# Reshaping a minibinder against a bacterial dienelactone hydrolase domain

A protein surface that mixes oily side chains with charges and exposed backbone poses a problem of trade-offs. Covering the oily parts is favorable, but every polar group buried along the way loses its water and needs a new partner. A 66-residue minibinder faced this problem on a bacterial dienelactone hydrolase domain-containing protein.

Target sequence: MVLGALDPVSRSSLCTRFQTQMLAQTRPGAKGALLFHAAFPTSDFGGPWPQAVPLQIHMMEADEWVQEGDLDAARELNRTIDGAELFLYPGDRHLFADNSLPDYDERAAALLMQRVRAFLKDVG

Starting binder: MKFFLIQFNDGGEILSVIAFDEDDLKALPLDDDNNTVEVIESTDDYTAYVIRDPDGDSIVLVEFKD

Predicted complex (target, then binder):
Amino acid sequence: MVLGALDPVSRSSLCTRFQTQMLAQTRPGAKGALLFHAAFPTSDFGGPWPQAVPLQIHMMEADEWVQEGDLDAARELNRTIDGAELFLYPGDRHLFADNSLPDYDERAAALLMQRVRAFLKDVG
Amino acid sequence: MKFFLIQFNDGGEILSVIAFDEDDLKALPLDDDNNTVEVIESTDDYTAYVIRDPDGDSIVLVEFKD
Repeated sequence: MVLGALDPVSRSSLCTRFQTQMLAQTRPGAKGALLFHAAFPTSDFGGPWPQAVPLQIHMMEADEWVQEGDLDAARELNRTIDGAELFLYPGDRHLFADNSLPDYDERAAALLMQRVRAFLKDVG
Repeated sequence: MKFFLIQFNDGGEILSVIAFDEDDLKALPLDDDNNTVEVIESTDDYTAYVIRDPDGDSIVLVEFKD
């Protein structure tokens, strides 16, 4: 099980088959995308990000899991995609939005959910 | 009607959500007979399903009712 800690593909076959960035870049008709706690360069999935697909990314700036590449990818997505938003939260927790987990940060999670609901209303 | 895909892994992590036209989104996780589908929440506004593969990995699909 340790082998999957640094390789998201080996951790879940369903998550690999229905990975949001892959779906947005390889299928027509995506209305929008939300990424939590992780991000990858567009080059991982071929082609550019589709022009009309809004994107919202949420992560804690000091989260150790995002410091080795995901934050850099998130910042590049935000810089290169006109409809992208990157929200960085103060803190070092990874899974801060799940109230069943020890990393839960009630205040950050509430703000994240407010932004997510607004995003879903706009794309709806 | 809109659908959103929310990914979980072991430990309840939400990795991503995407919205497609309803037909495309429904077809992606539901075409595999080996997956199980369970309603985890239903409100006046939406129904949320967890789709689980045989390995125990899961994603969440959100179907809006309007």

All structures and outcomes here were computer predictions, not laboratory measurements. The starting design, the first lead, had no reliably modelled position on the target.

## Round 1: I18N + F20E

I18N + F20E ranked lower than the start. Both swaps made hydrophobic side chains on the binder's second strand polar. Neither design docked convincingly, so no contacts could explain the difference.

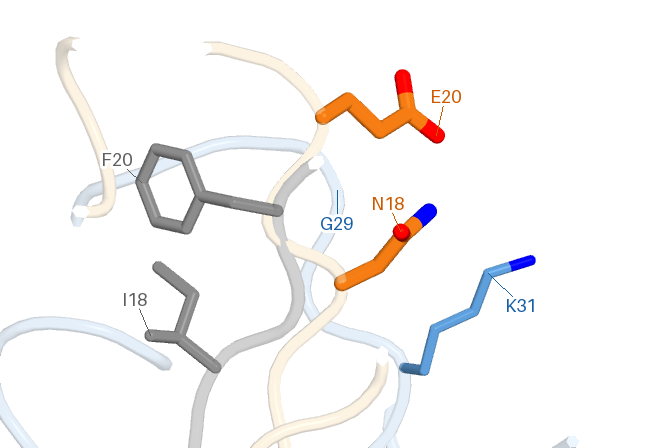
I18N + F20E near target Gly29 and Lys31, with the old binder laid onto the new pose, old side chains gray, new ones orange and target residues blue. Only one of the repeated predictions is pictured each time, with dashes for its possible hydrogen bonds; the text follows the consensus of the predictions, so the two can differ.

## Round 2: L15N

L15N brought a predicted gain and became the current lead. The binder now had a credible pose, with Asn15 on its second strand hydrogen-bonded to target Phe36. That bond joined the two backbones, so it did not reveal why asparagine suited the position better than leucine.

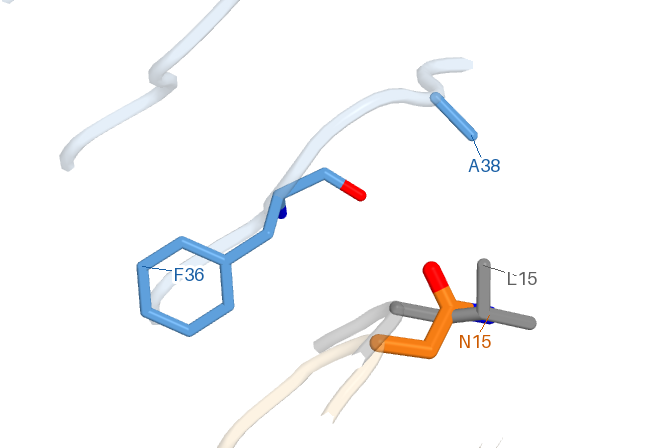
L15N with target Phe36 and Ala38.

## Round 3: S16G + A19V + P29M

S16G + A19V + P29M ranked higher, and all three were carried forward. Binder Val19 kept alanine's backbone bonds to target Lys31 and Gly32, while its larger side chain added packing against target Lys31 and Val123. Binder Gly16 gave up a hydrogen bond to target Thr20, and Met29, in the binder's helix, retained proline's contact with target Phe18 but not Arg27.

The pose shifted, bringing binder Phe20 and Glu22 against target Arg27 and giving binder Asp21 a backbone bond to target Gly29. No single swap could be credited.

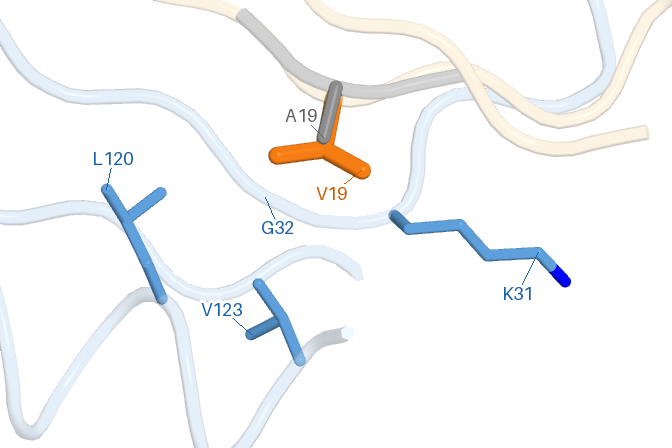
A19V with target Lys31, Gly32, Leu120 and Val123.

## Round 4: E22R + D57P

E22R + D57P gave a predicted loss. Glu22, in a binder loop, had formed a salt bridge with target Arg27, where arginine would be expected to meet repulsion. Binder Pro57 lost aspartate's hydrogen bond to target Ser13, and proline generally fits strands poorly. Neither new residue held a lasting contact, and the pose moved.

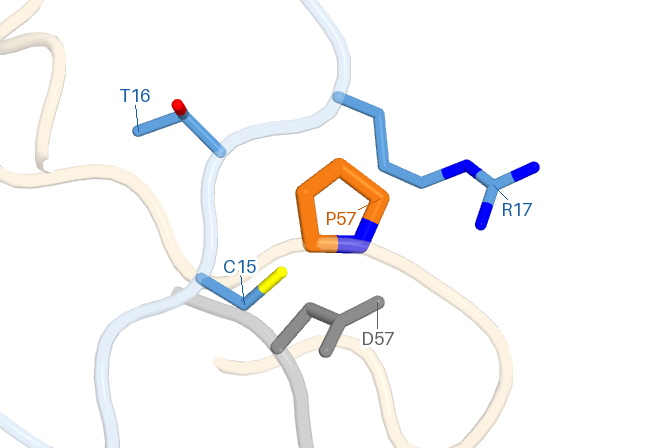
D57P near target Cys15, Thr16 and Arg17, with the old binder laid onto the new pose.

## Round 5: K2V

K2V left the ranking essentially unchanged and was not kept. Binder Lys2 had hydrogen-bonded to the backbone of target Val123 and Gly124, whereas valine rested against target Lys31. Those bonds appeared replaceable.

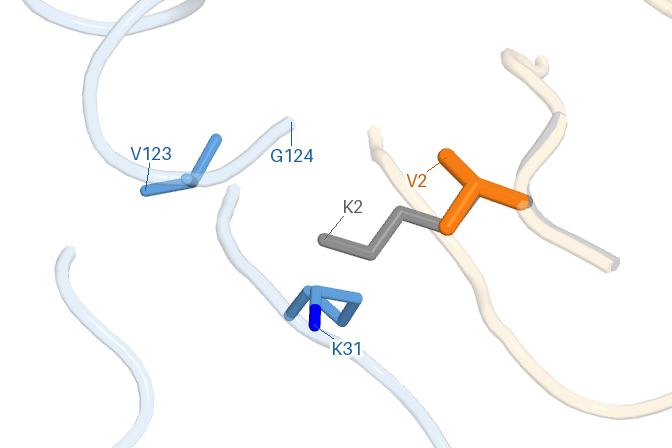
K2V with target Lys31, Val123 and Gly124.

## Round 6: Q7F + D24E

Q7F + D24E ranked higher and became the current lead. On the binder's first strand, Gln7 had hydrogen-bonded to target Phe18 and Thr20. Phenylalanine traded those bonds for a broad contact with target Phe18, Gln19, Thr20 and Leu23, plausibly a better cover for this partly oily patch. Binder residue 24 only grazed target Arg27 before and after, although the swaps were never tested separately.

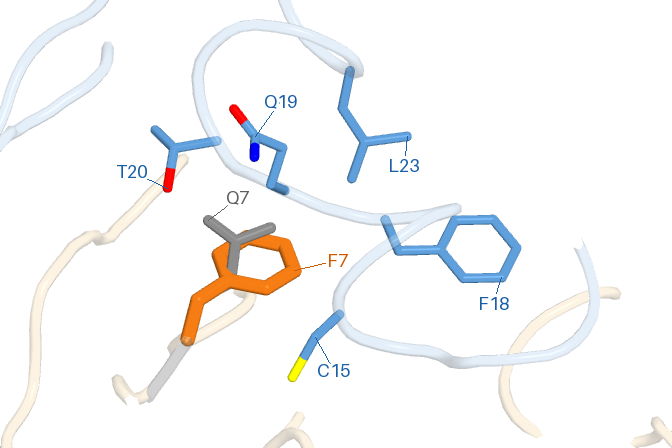
Q7F with target Cys15, Phe18, Gln19, Thr20 and Leu23.

## Round 7: V19T

V19T caused a large predicted loss. Threonine resembles valine in shape but carries a hydroxyl in place of one methyl. Binder Thr19 preserved the backbone bonds to target Lys31 and Gly32 but, like the earlier alanine, lacked the packing on target Lys31 and Val123. The pose shifted and binder Glu22 lost its salt bridge. The spot apparently needed nonpolar bulk as well as backbone pairing.

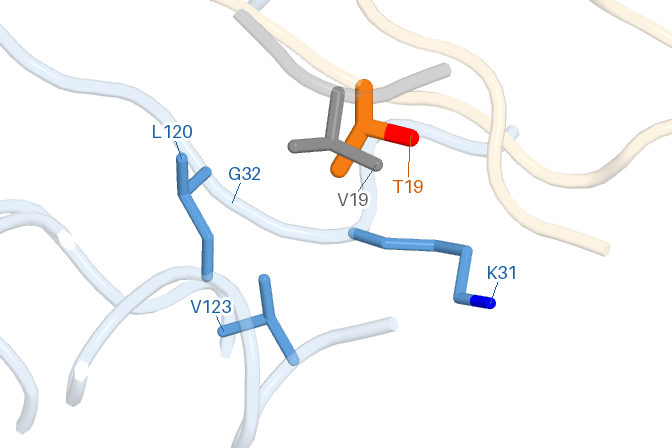
V19T with target Lys31, Gly32, Leu120 and Val123.

## Round 8: E13T + I51E + S58N

E13T + I51E + S58N ranked far lower. Binder Thr13 gained a hydrogen bond to target Asp98 and lost glutamate's contact with target Leu101. Binder Ile51 and Ser58 had both brushed target Leu14, and neither replacement did. A charge near that leucine may have been costly, but three swaps and a shifted pose left the cause uncertain.

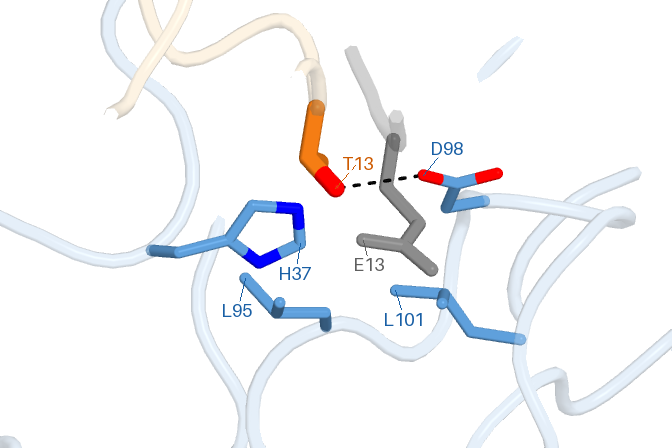
E13T with target His37, Leu95, Asp98 and Leu101.

## Round 9: F4L + F8I + N35L

F4L + F8I + N35L scarcely moved the ranking, and the current lead stayed. Binder Leu4 reached target Leu120 less well than phenylalanine had, while binder positions 8 and 35 made marginal contact at most in either design. These positions seemed tolerant, unless opposing effects cancelled.

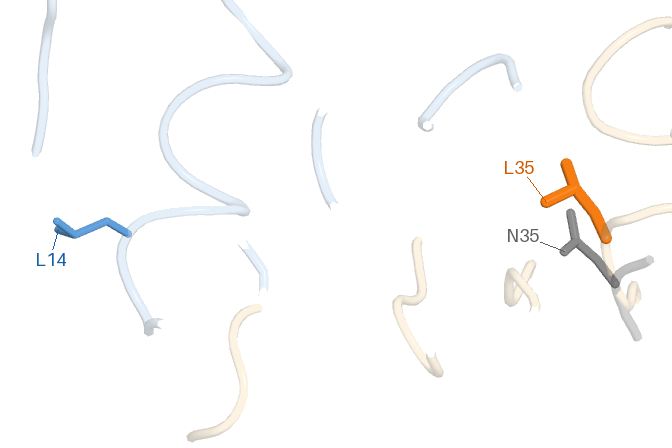
N35L near target Leu14.

## Round 10: L5F + F7Y + F20H

L5F + F7Y + F20H produced a large predicted loss, with no dependable pose remaining. Binder Phe7 and Phe20 had both pressed against target Leu23, with Phe20 also covering the target loop from Arg27 to Ala30. More polar rings may have suited this surface poorly, or enlarging binder Leu5 may have crowded it.

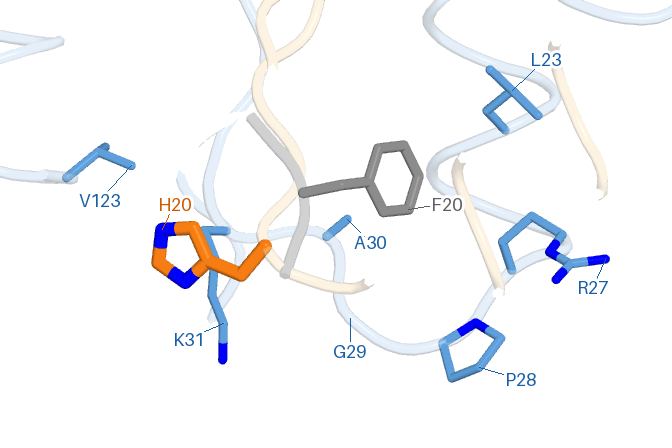
F20H near target Leu23, Arg27 to Lys31 and Val123, with the variant laid onto the earlier design's pose.

## Round 11: E13I + V17F + D21Q

E13I + V17F + D21Q ranked well below the current lead. Binder Phe17 kept valine's backbone bond to target Leu34 and also reached target Phe36, but binder Ile14 lost its own contact there, perhaps through crowding. Binder Gln21 lacked aspartate's backbone bond to target Gly29, and binder Ile13 held target Leu95 but not Leu101. Any of these could have contributed.

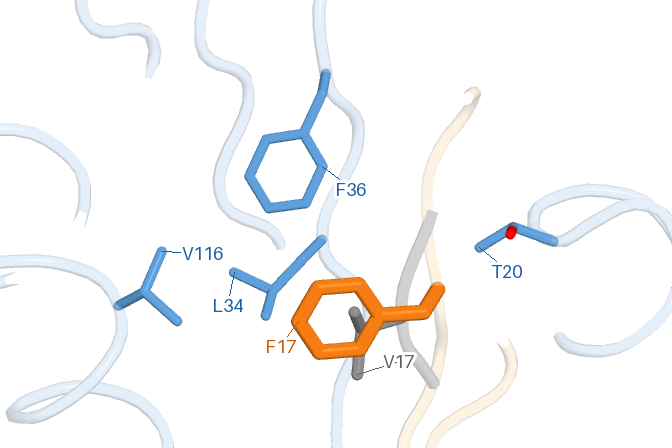
V17F with target Thr20, Leu34, Phe36 and Val116.

## Round 12: E13N + D32I

For E13N + D32I, the predicted loss was large. Binder Asn13 touched only target Leu95. In another binder loop, Ile32 exchanged aspartate's salt bridge with target Arg17 for packing on target Leu14 and Phe18, and binder Glu22 lost its bridge too. The added hydrophobic contact apparently did not make up for these changes.

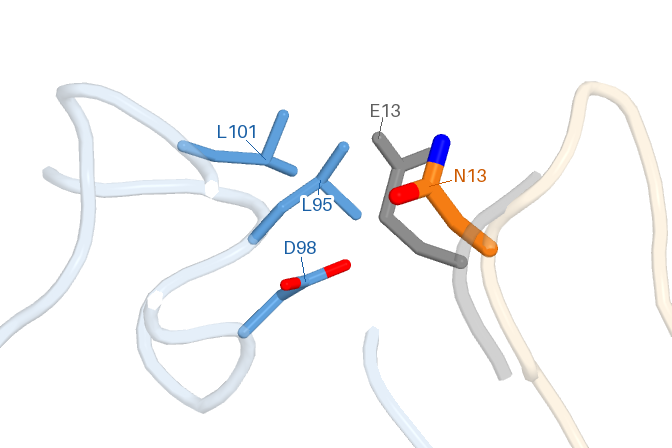
E13N with target Leu95, Asp98 and Leu101.

## Round 13: F20Y + D21Y + E22L

F20Y + D21Y + E22L ranked much lower, and the binder no longer docked convincingly. These three binder residues had gripped the target's Arg27 to Lys31 stretch through packing, a backbone bond and a salt bridge. Removing two negative charges near two basic target residues was a plausible cause, as was the added bulk.

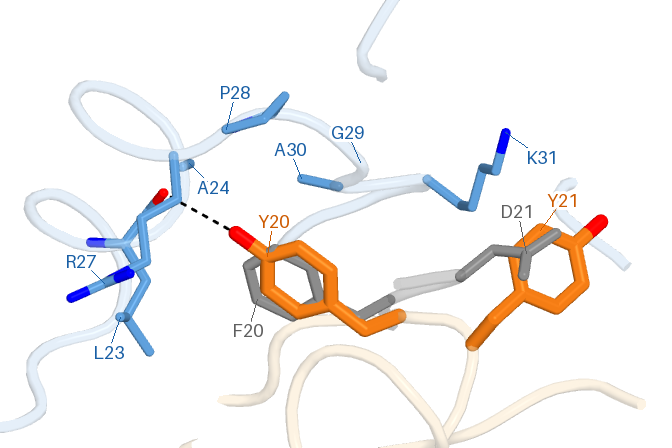
F20Y + D21Y with target Leu23, Ala24 and Arg27 to Lys31.

## Round 14: E22K + M29I

E22K + M29I was a predicted loss. Binder Lys22, like arginine before it, lost the pairing with target Arg27, again suggesting a charge mismatch. Binder Ile29 also lost methionine's contact with target Phe18, so charge may not have been the whole explanation.

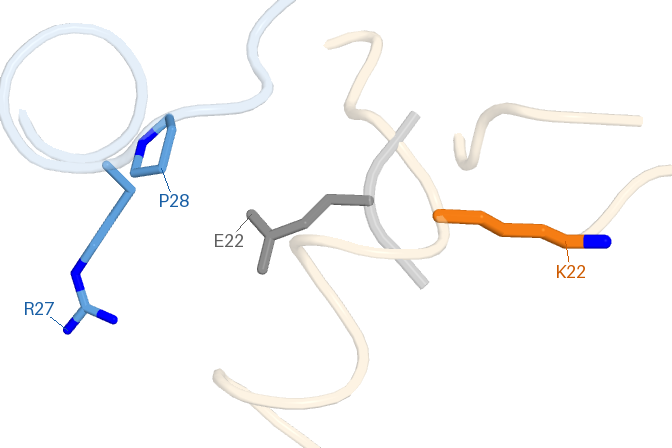
E22K near target Arg27 and Pro28.

## Round 15: D57M

D57M ranked about level with the current lead and was not adopted. Binder Met57 still lay against target Cys15 but dropped the hydrogen bond to target Ser13. That bond looked dispensable, so round 4's loss more likely came from the proline or the charge reversal.

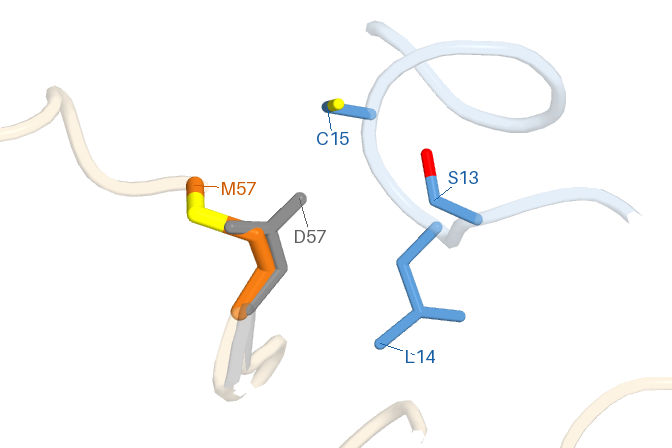
D57M with target Ser13, Leu14 and Cys15.

## Round 16: E13T

E13T alone ranked higher and was kept. Binder Thr13 retained contact with target Leu95, gave up target Leu101 and hydrogen-bonded to target Asp98. A small hydroxyl donor probably suited that carboxylate better than a second negative charge did. Neither isoleucine nor asparagine had made this bond. The result also suggested that round 8's loss stemmed from I51E, S58N or their combination with E13T.

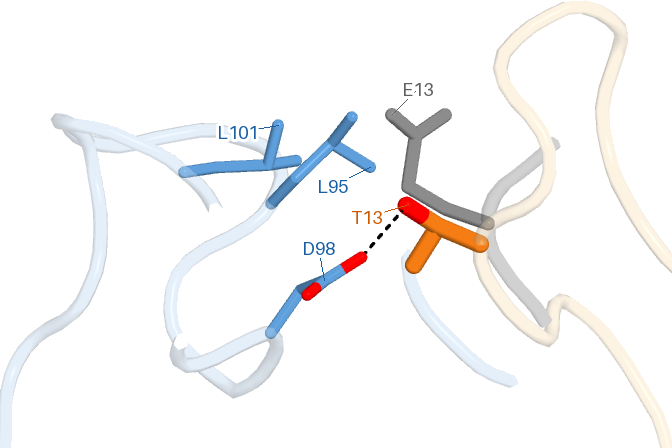
E13T with target Leu95, Asp98 and Leu101.

## The resulting design

The best design carried Q7F + E13T + L15N + S16G + A19V + D24E + P29M. It ranked far higher than the start and had a confidently predicted interface.

Final binder: MKFFLIFFNDGGTINGVIVFDEDELKALMLDDDNNTVEVIESTDDYTAYVIRDPDGDSIVLVEFKD

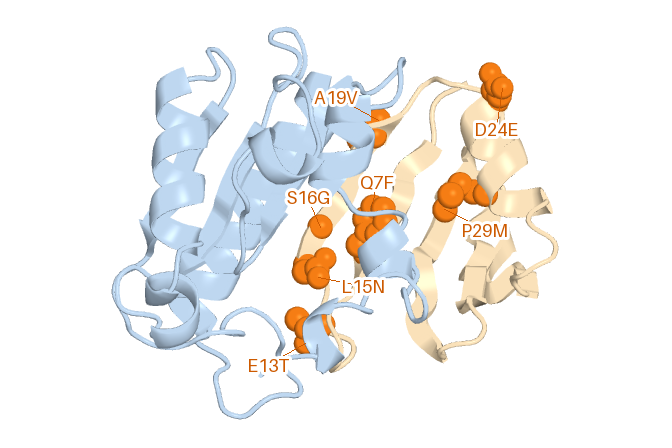
The final complex, with the target pale blue, the binder pale orange and side chains that differ from the start as orange spheres.

## What this target wanted

The predictions favored a binder strand laid along the target's own, with binder residues 15, 17, 19 and 21 forming backbone bonds to target Phe36, Leu34, Gly32, Lys31 and Gly29. Nonpolar side chains surrounded that seam: binder Val19 against target Val123, and binder Phe7, Ile18 and Phe20 around target Leu23. At either end, the favored polar partners were binder Thr13 for target Asp98 and binder Glu22 for target Arg27.

Single swaps gave the clearest guidance, favoring valine over threonine at binder position 19, threonine over glutamate at 13 and asparagine over leucine at 15. Combined swaps argued more tentatively against a positive charge at 22, more polar side chains at 20, extra bulk at 17 and removing the aspartates at 21 and 32. Binder positions 2, 4, 8, 35 and 57 accepted the aliphatic or methionine replacements tried, with little predicted change.